User: The target is a putative apicoplast ribosomal protein L14 from Haemosporida, possibly just one domain of it. Its site is a patch of strands and neighbouring loops, and the binder is a nanobody.

Target sequence: MIYLNSLLDVIDNSGIFKFKYINVLNKCKKPKYGDIIIGVVYKLYNNNLYKKSDKCKGILVQQKLFLNLKIYYSIKFNKNAVIILNNNLISVGTKSNNYILKYIKYNKNINIKKLKIKYI

Starting nanobody: EVQLVESGGGVVQPGGSLRLSCAASGFKIKIFNMYWYRQAAGIERELIASINIRGFEIYVDSVKGRFTISRDNSENTMYLQMNSLRAEDTGLYYCTASEPRAGFYPREDDLYWGQGTLVTVSS

Structure prediction before any mutation:
Amino acid sequence: MIYLNSLLDVIDNSGIFKFKYINVLNKCKKPKYGDIIIGVVYKLYNNNLYKKSDKCKGILVQQKLFLNLKIYYSIKFNKNAVIILNNNLISVGTKSNNYILKYIKYNKNINIKKLKIKYI
Amino acid sequence: EVQLVESGGGVVQPGGSLRLSCAASGFKIKIFNMYWYRQAAGIERELIASINIRGFEIYVDSVKGRFTISRDNSENTMYLQMNSLRAEDTGLYYCTASEPRAGFYPREDDLYWGQGTLVTVSS
Repeated sequence: MIYLNSLLDVIDNSGIFKFKYINVLNKCKKPKYGDIIIGVVYKLYNNNLYKKSDKCKGILVQQKLFLNLKIYYSIKFNKNAVIILNNNLISVGTKSNNYILKYIKYNKNINIKKLKIKYI
Repeated sequence: EVQLVESGGGVVQPGGSLRLSCAASGFKIKIFNMYWYRQAAGIERELIASINIRGFEIYVDSVKGRFTISRDNSENTMYLQMNSLRAEDTGLYYCTASEPRAGFYPREDDLYWGQGTLVTVSS
């Protein structure tokens, strides 16, 4: 379950390591897979564009609960994870060595076309 | 040589629990994708659960929430905890493994197979 101040892993190469969850963009609801979420930079790698406590947006792309994978099958990721988005809802990172569900490709509210990532 | 040995099968009443074990040798389970297949009488083998090298768990919907796949890398052993067993869970349960390149959708000819352990759910 993801709630206020939950720490999420960042799985792209944006320079952010940990993301602290605040809320779903423009909504008062529990976050669900594929939502655009708002949080703050909690931990980061050296020499990047961000500072600790910077406000940032991300898309929720892995969860530790059951998600539909395909007909008759479900998947449970081993962590809660995000991809970092800029204010235009475009991915900041260019690559990830991780996996996300294929239907994220069809989300009309974001643009992750520049991100090299594997789909399940 | 790669070897997979299942254990823990048996007879159990509906609603009961069993824990299957799969002891692996000849490779480290930490770096392989691991799977449980089930074969009931008169039907084809089906993938019921898997855990990949990244720790992602996949389940067929008929067992999700009832069955839990896990592994102990230090003991090189995979487990399947089966709760709330039903008559339709009766069958031969196989432990299998594939090298990491196989992805999430393994070809059966890329799998190493155990001999299976029988689970019977009957009143």

How do they meet?

Model: Every structure and binding outcome here is computed rather than measured. Numbering runs sequentially along each chain, not by an antibody scheme. The binder's CDR2 and adjoining framework form backbone hydrogen bonds along the target from Tyr72 to Asn78, while CDR3 rests aromatic rings on target Lys70, Tyr99 and Ile120. Each step is compared with the working design, the best so far.

User: Binder Glu57 pairs backbone to backbone with target Lys76. Is the predicted effect of E57I on affinity positive, negative, or null?

Model: Strongly negative. No reliable complex emerges. A backbone bond alone does not explain this, though the glutamate may also be attracted to the lysine's charge.

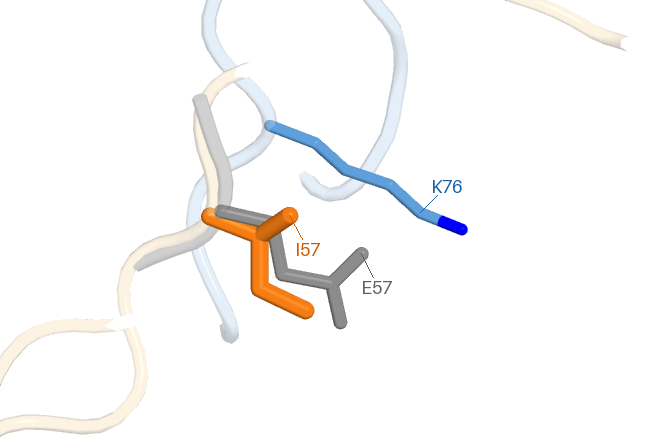
E57I is overlaid on the earlier pose near target Lys76, with the old side chain gray, the new one orange and target residues blue. In every panel, a dashed line is a polar contact in that particular model; the text follows the consensus of the predictions, so the two can differ.

User: Binder Ile58 in CDR2 sits against target Leu69, Tyr73 and Ile75. Would I58Y likely compromise the binder's hold?

Model: Yes, the predicted hold is far weaker. The binder has no dependable placement, perhaps because tyrosine is too bulky for this hydrophobic patch.

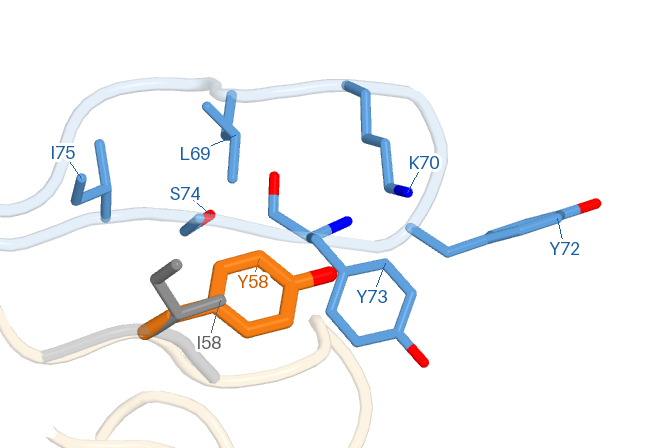
I58Y is overlaid on the earlier pose beside target Leu69, Tyr73 and Ile75.

User: Binder Phe104 in CDR3 touches target Tyr99 and Ile120. Is the F104Y variant predicted to bind more strongly than the working design?

Model: No, it is predicted to be far weaker. Its position becomes uncertain. The added hydroxyl may be costly to bury without a hydrogen-bond partner.

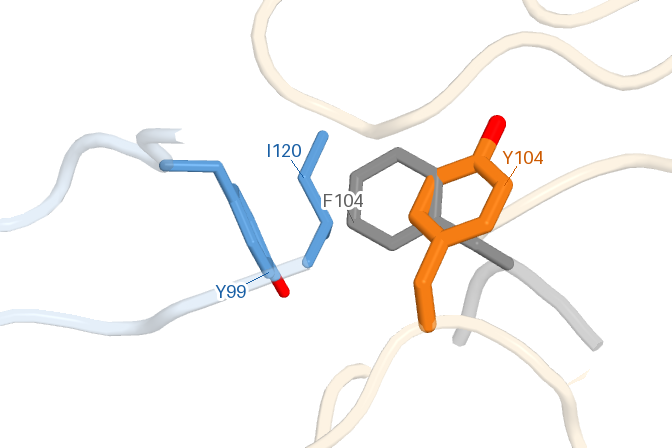
F104Y is shown with target Tyr99 and Ile120.

User: Back at binder Ile58 and its hydrophobic patch, is the computed effect of I58L positive, negative, or null?

Model: Negative, by a wide margin. No trustworthy arrangement appears. Leucine matches isoleucine in size and greasiness, so the branching pattern probably matters.

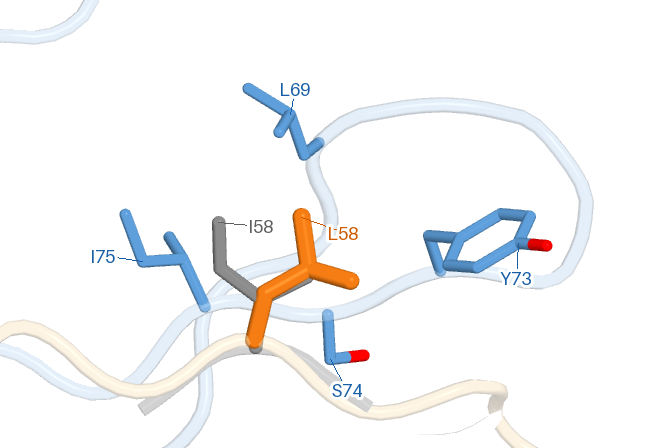
I58L appears among target Leu69, Tyr73 and Ile75.

User: Would I58T, at that same patch, be expected to loosen the hold?

Model: Yes, severely. The modelled complex is unreliable. Threonine keeps isoleucine's branch near the backbone, but is presumably too short and polar.

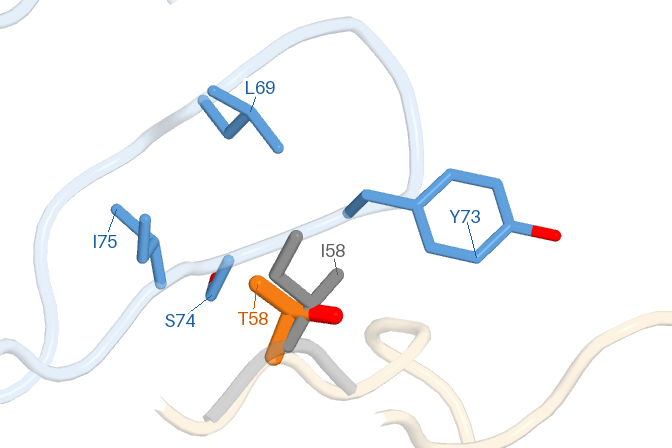
I58T is superimposed on the earlier pose near target Leu69, Tyr73 and Ile75.

User: Binder Tyr59 in CDR2 leans on target Phe66 and pairs with the backbone of target Ser74. Is the Y59D variant a stronger binder in the predictions?

Model: No, much weaker. It has no convincing docked position. A short, charged side chain is probably a poor partner for the phenylalanine ring.

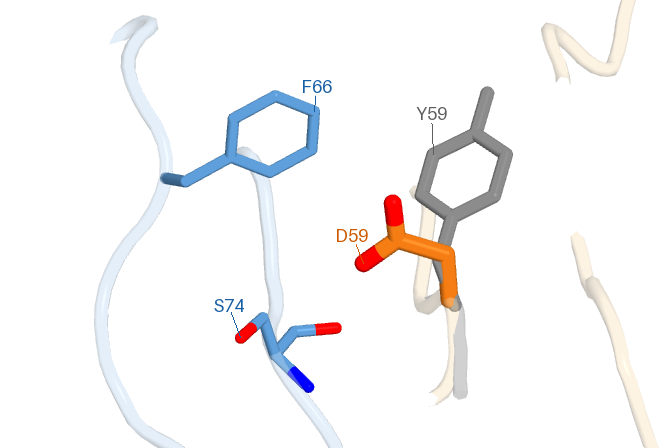
Y59D is overlaid on the earlier pose beside target Phe66 and Ser74.

User: Binder Arg54 in CDR2 hydrogen-bonds to target Asn78 and Asn97 and lies against Tyr99. Is the predicted effect of R54K positive, negative, or null?

Model: Essentially null, so arginine stays. Lysine keeps the hydrogen bonds but leaves target Tyr99, and binder Phe56 loses touch with target Ile120. Preserving the bonds and charge may be enough.

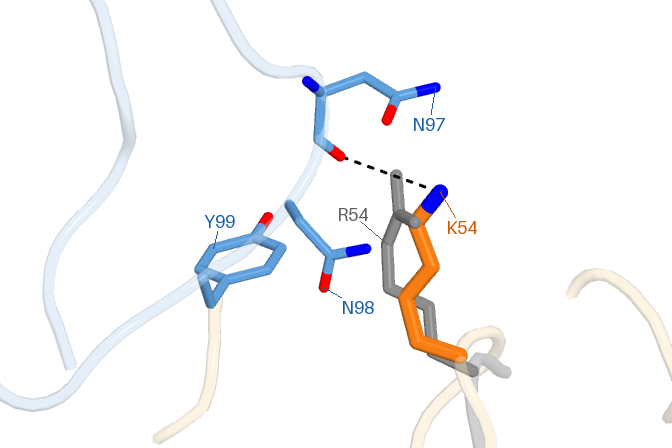
R54K is shown with target Asn97, Asn98 and Tyr99.

User: Would I58D, replacing the binder's contact with target Leu69, Tyr73 and Ile75, likely compromise the hold?

Model: Yes, the predicted loss is large. No credible complex forms, plausibly because burying a charge among hydrophobic groups is expensive.

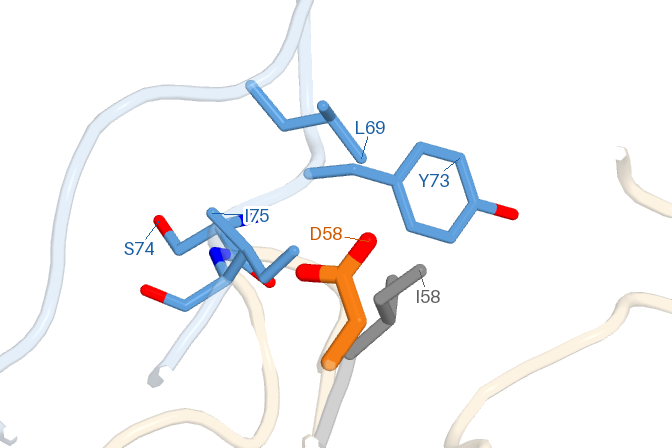
I58D is laid onto the earlier pose among target Leu69, Tyr73 and Ile75.

User: With I58Q facing those same residues, is the variant predicted to be stronger than the working design?

Model: No, far weaker. Its placement is unresolved. Glutamine is uncharged, but its flexible, polar side chain probably cannot reproduce isoleucine's fit.

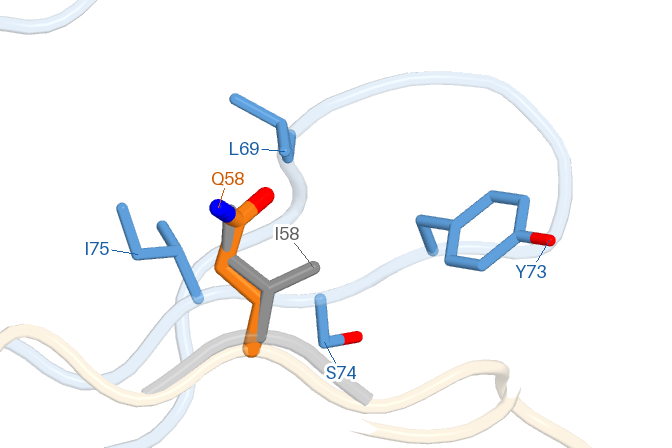
I58Q is overlaid on the earlier pose near target Leu69, Tyr73 and Ile75.

User: Binder Gly55 in CDR2 only grazes target Lys76 and Asn78. Is the computed effect of G55S on affinity positive, negative, or null?

Model: Positive, and G55S enters the working design. Ser55 makes a backbone-to-backbone hydrogen bond with target Asn78. Binder Phe56 trades contact with target Asn78 for Ile75, and binder Lys64 settles against target Ser74. Serine, being less flexible than glycine, may steady the loop and extend the backbone pairing.

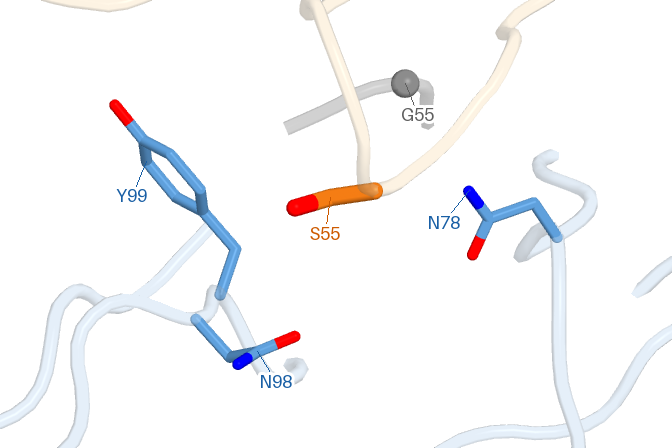
G55S is shown near target Asn78, Asn98 and Tyr99, with the old binder laid onto the new pose.

User: Binder Tyr105 in CDR3 now touches target Lys70 and Ile120. Would Y105R likely compromise the hold?

Model: Unlikely; the predicted hold is about the same, and tyrosine stays. Arg105 rests on and hydrogen-bonds to target Tyr73. Binder Phe104 gains target Leu69, Lys70 and Tyr73, while binder Lys64 loses its packing against target Ser74. Gains and losses seem to cancel.

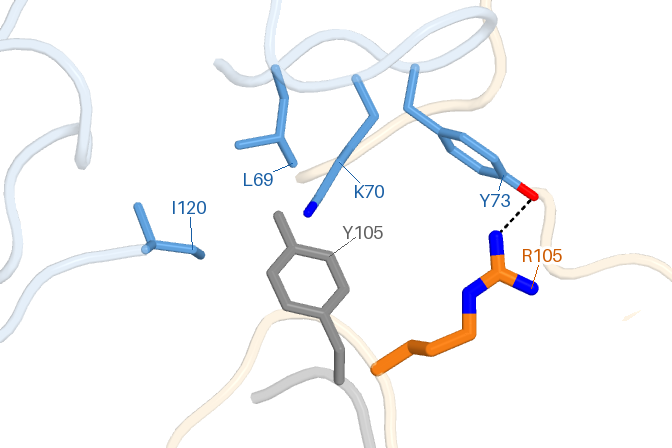
Y105R appears with target Leu69, Lys70, Tyr73 and Ile120.

User: Binder Phe56 in CDR2 nestles among target Ile75, Phe77, Tyr99 and Ile120. Is the F56M variant a stronger binder as modelled?

Model: No, far weaker. Methionine keeps those neighbours except Ile120. Binder Ser55 also loses its bond to target Asn78, and binder Lys64 its packing on target Ser74. The rigid ring may both fill the pocket and brace the loop.

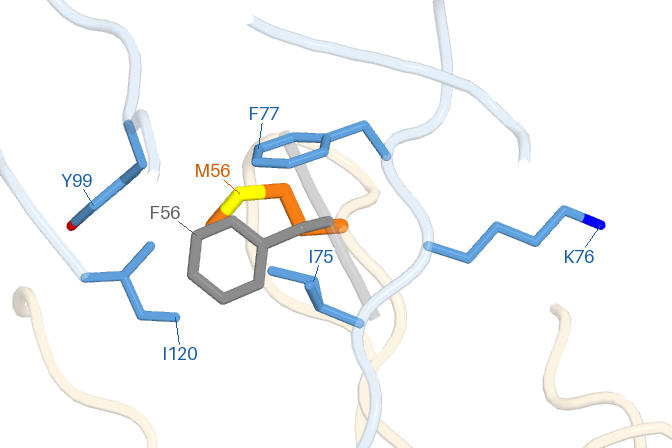
F56M is shown among target Ile75, Phe77, Tyr99 and Ile120.

User: Returning to binder Tyr59, which meets target Phe66 and Ser74, is the predicted effect of Y59M positive, negative, or null?

Model: About null, so the substitution is not kept. Methionine preserves both interactions, and binder Glu57 gains packing against target Lys76. Set beside aspartate, this suggests that hydrophobic surface matters more here than a ring.

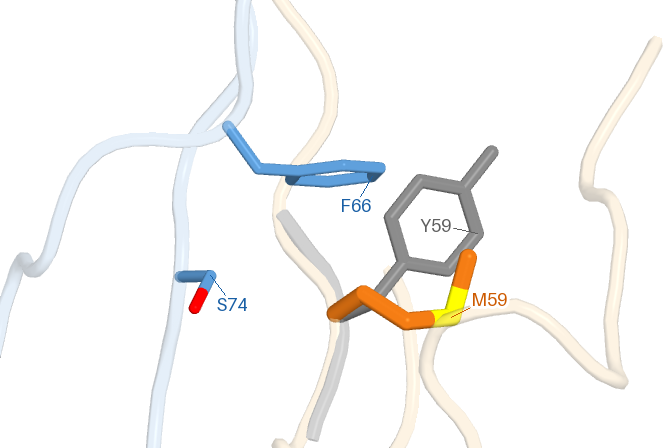
Y59M appears beside target Phe66 and Ser74.

User: Would F56E, replacing the binder's ring amid target Ile75, Phe77, Tyr99 and Ile120, likely compromise the hold?

Model: Yes, the predicted hold weakens. Of those neighbours, glutamate keeps only Phe77. The same binder Ser55 and Lys64 contacts vanish as with F56M, although binder Tyr105 gains target Tyr73. Charge probably suits this pocket poorly, but the contacts do not explain why methionine fares worse.

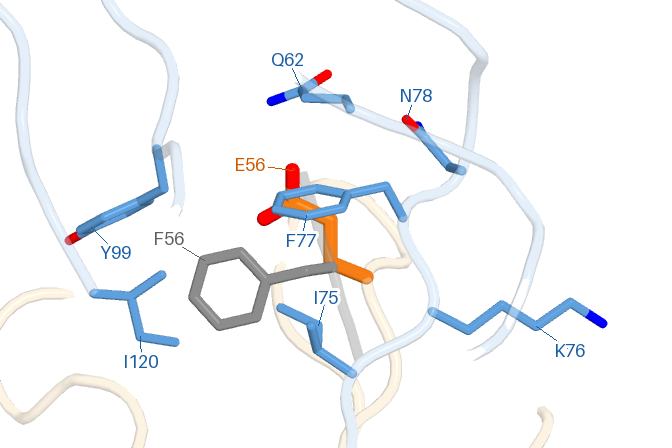
F56E is shown among target Ile75, Phe77, Tyr99 and Ile120.

User: Binder Glu57 still pairs with the backbone of target Lys76. Is the E57K variant predicted to be stronger than the working design?

Model: No, much weaker. No reliable binding geometry emerges. Repulsion between the lysines may contribute, and the isoleucine result also fits a preference for negative charge.

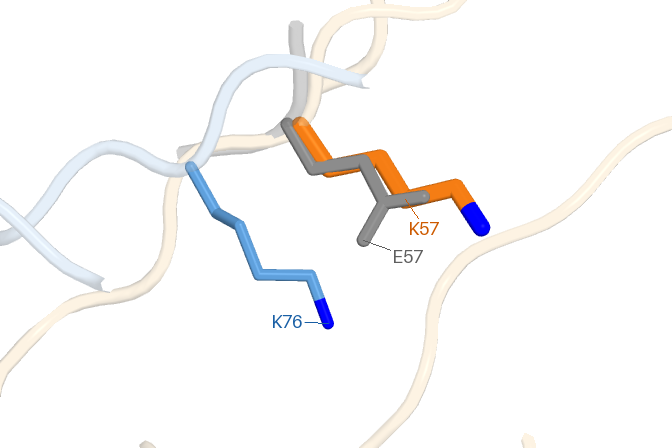
E57K is overlaid on the earlier pose beside target Lys76.

User: Binder Ser55 bonds to the backbone of target Asn78. Is the computed effect of S55Q on affinity positive, negative, or null?

Model: Positive, so Gln55 replaces serine in the working design. It keeps that bond, adds hydrogen bonds to the backbones of target Asn97 and Tyr99, and lies against target Asn98. The longer side chain apparently carries its amide to groups beyond serine's reach.

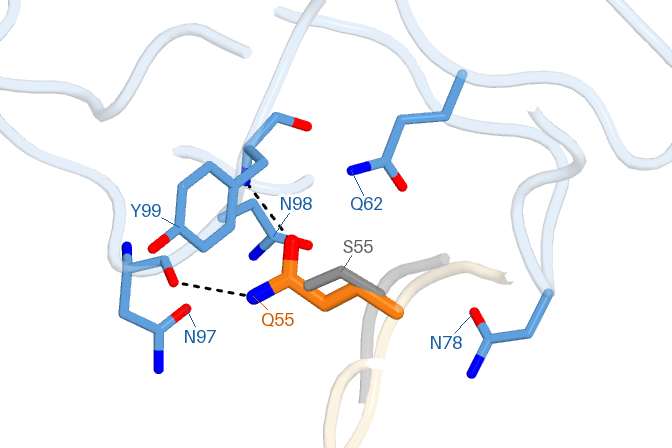
S55Q appears with target Asn78, Asn97, Asn98 and Tyr99.

User: Binder Phe56 still contacts target Ile75, Phe77, Tyr99 and Ile120. Would F56Y likely compromise the hold?

Model: Yes, predicted binding is weaker, so phenylalanine stays. Tyrosine swaps target Ile75 for Asn78 and hydrogen-bonds to target Gln62, Asn98 and the Tyr99 backbone. Binder Arg54 and Phe104 also gain contacts. However, binder Gln55 loses its links to target Asn78, Asn97 and Asn98, suggesting that the hydroxyl competes with glutamine for the same region.

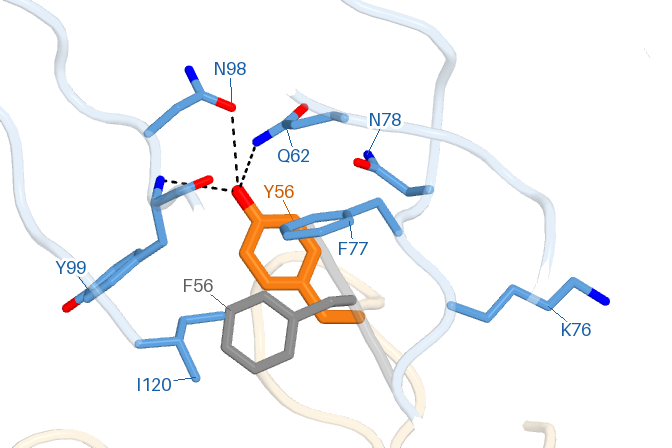
F56Y is shown with target Gln62, Phe77, Asn98 and Tyr99.

User: With I58N replacing the binder's isoleucine against target Leu69, Tyr73 and Ile75, is the variant expected to bind more strongly?

Model: No, far more weakly. It cannot be placed with confidence. Asparagine probably lacks both the shape and the nonpolar surface this patch favors.

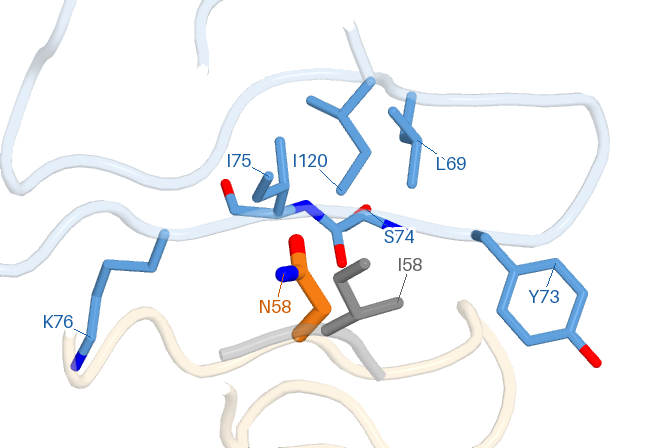
I58N is overlaid on the earlier pose near target Leu69, Tyr73 and Ile75.

User: Which design comes out best overall?

Model: The one carrying G55Q alone, reached by way of serine. It is predicted to bind far better than the start, with a confidently modelled interface.

Final nanobody: EVQLVESGGGVVQPGGSLRLSCAASGFKIKIFNMYWYRQAAGIERELIASINIRQFEIYVDSVKGRFTISRDNSENTMYLQMNSLRAEDTGLYYCTASEPRAGFYPREDDLYWGQGTLVTVSS

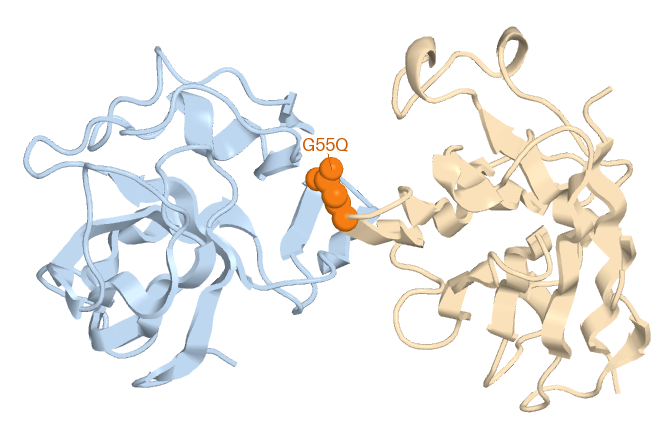
The whole final complex shows the target in pale blue, the binder in pale orange and the G55Q side chain as orange spheres.

User: What does this target want from a binder?

Model: The predictions favor backbone pairing, with binder Gln55, Glu57, Tyr59 and Asp61 meeting target Asn78, Lys76, Ser74 and Tyr72 respectively. Binder framework residues Leu47, Val60 and Lys64 add contacts, though no substitution probes them.

Among the binder's side chains, they favor glutamine at 55 to reach the target's backbone, phenylalanine at 56 to fill the hydrophobic pocket, glutamate at 57, isoleucine's particular shape at 58, and phenylalanine at 104. There is more freedom elsewhere: 54 accepts lysine, 59 methionine and 105 arginine, without clear gain.

They disfavor every tested replacement of binder Phe56, Glu57 or Ile58, as well as aspartate at 59 and tyrosine at 104. Even a shifted branch or an added hydroxyl can lower predicted affinity, and new hydrogen bonds may not pay when they displace a neighbour's.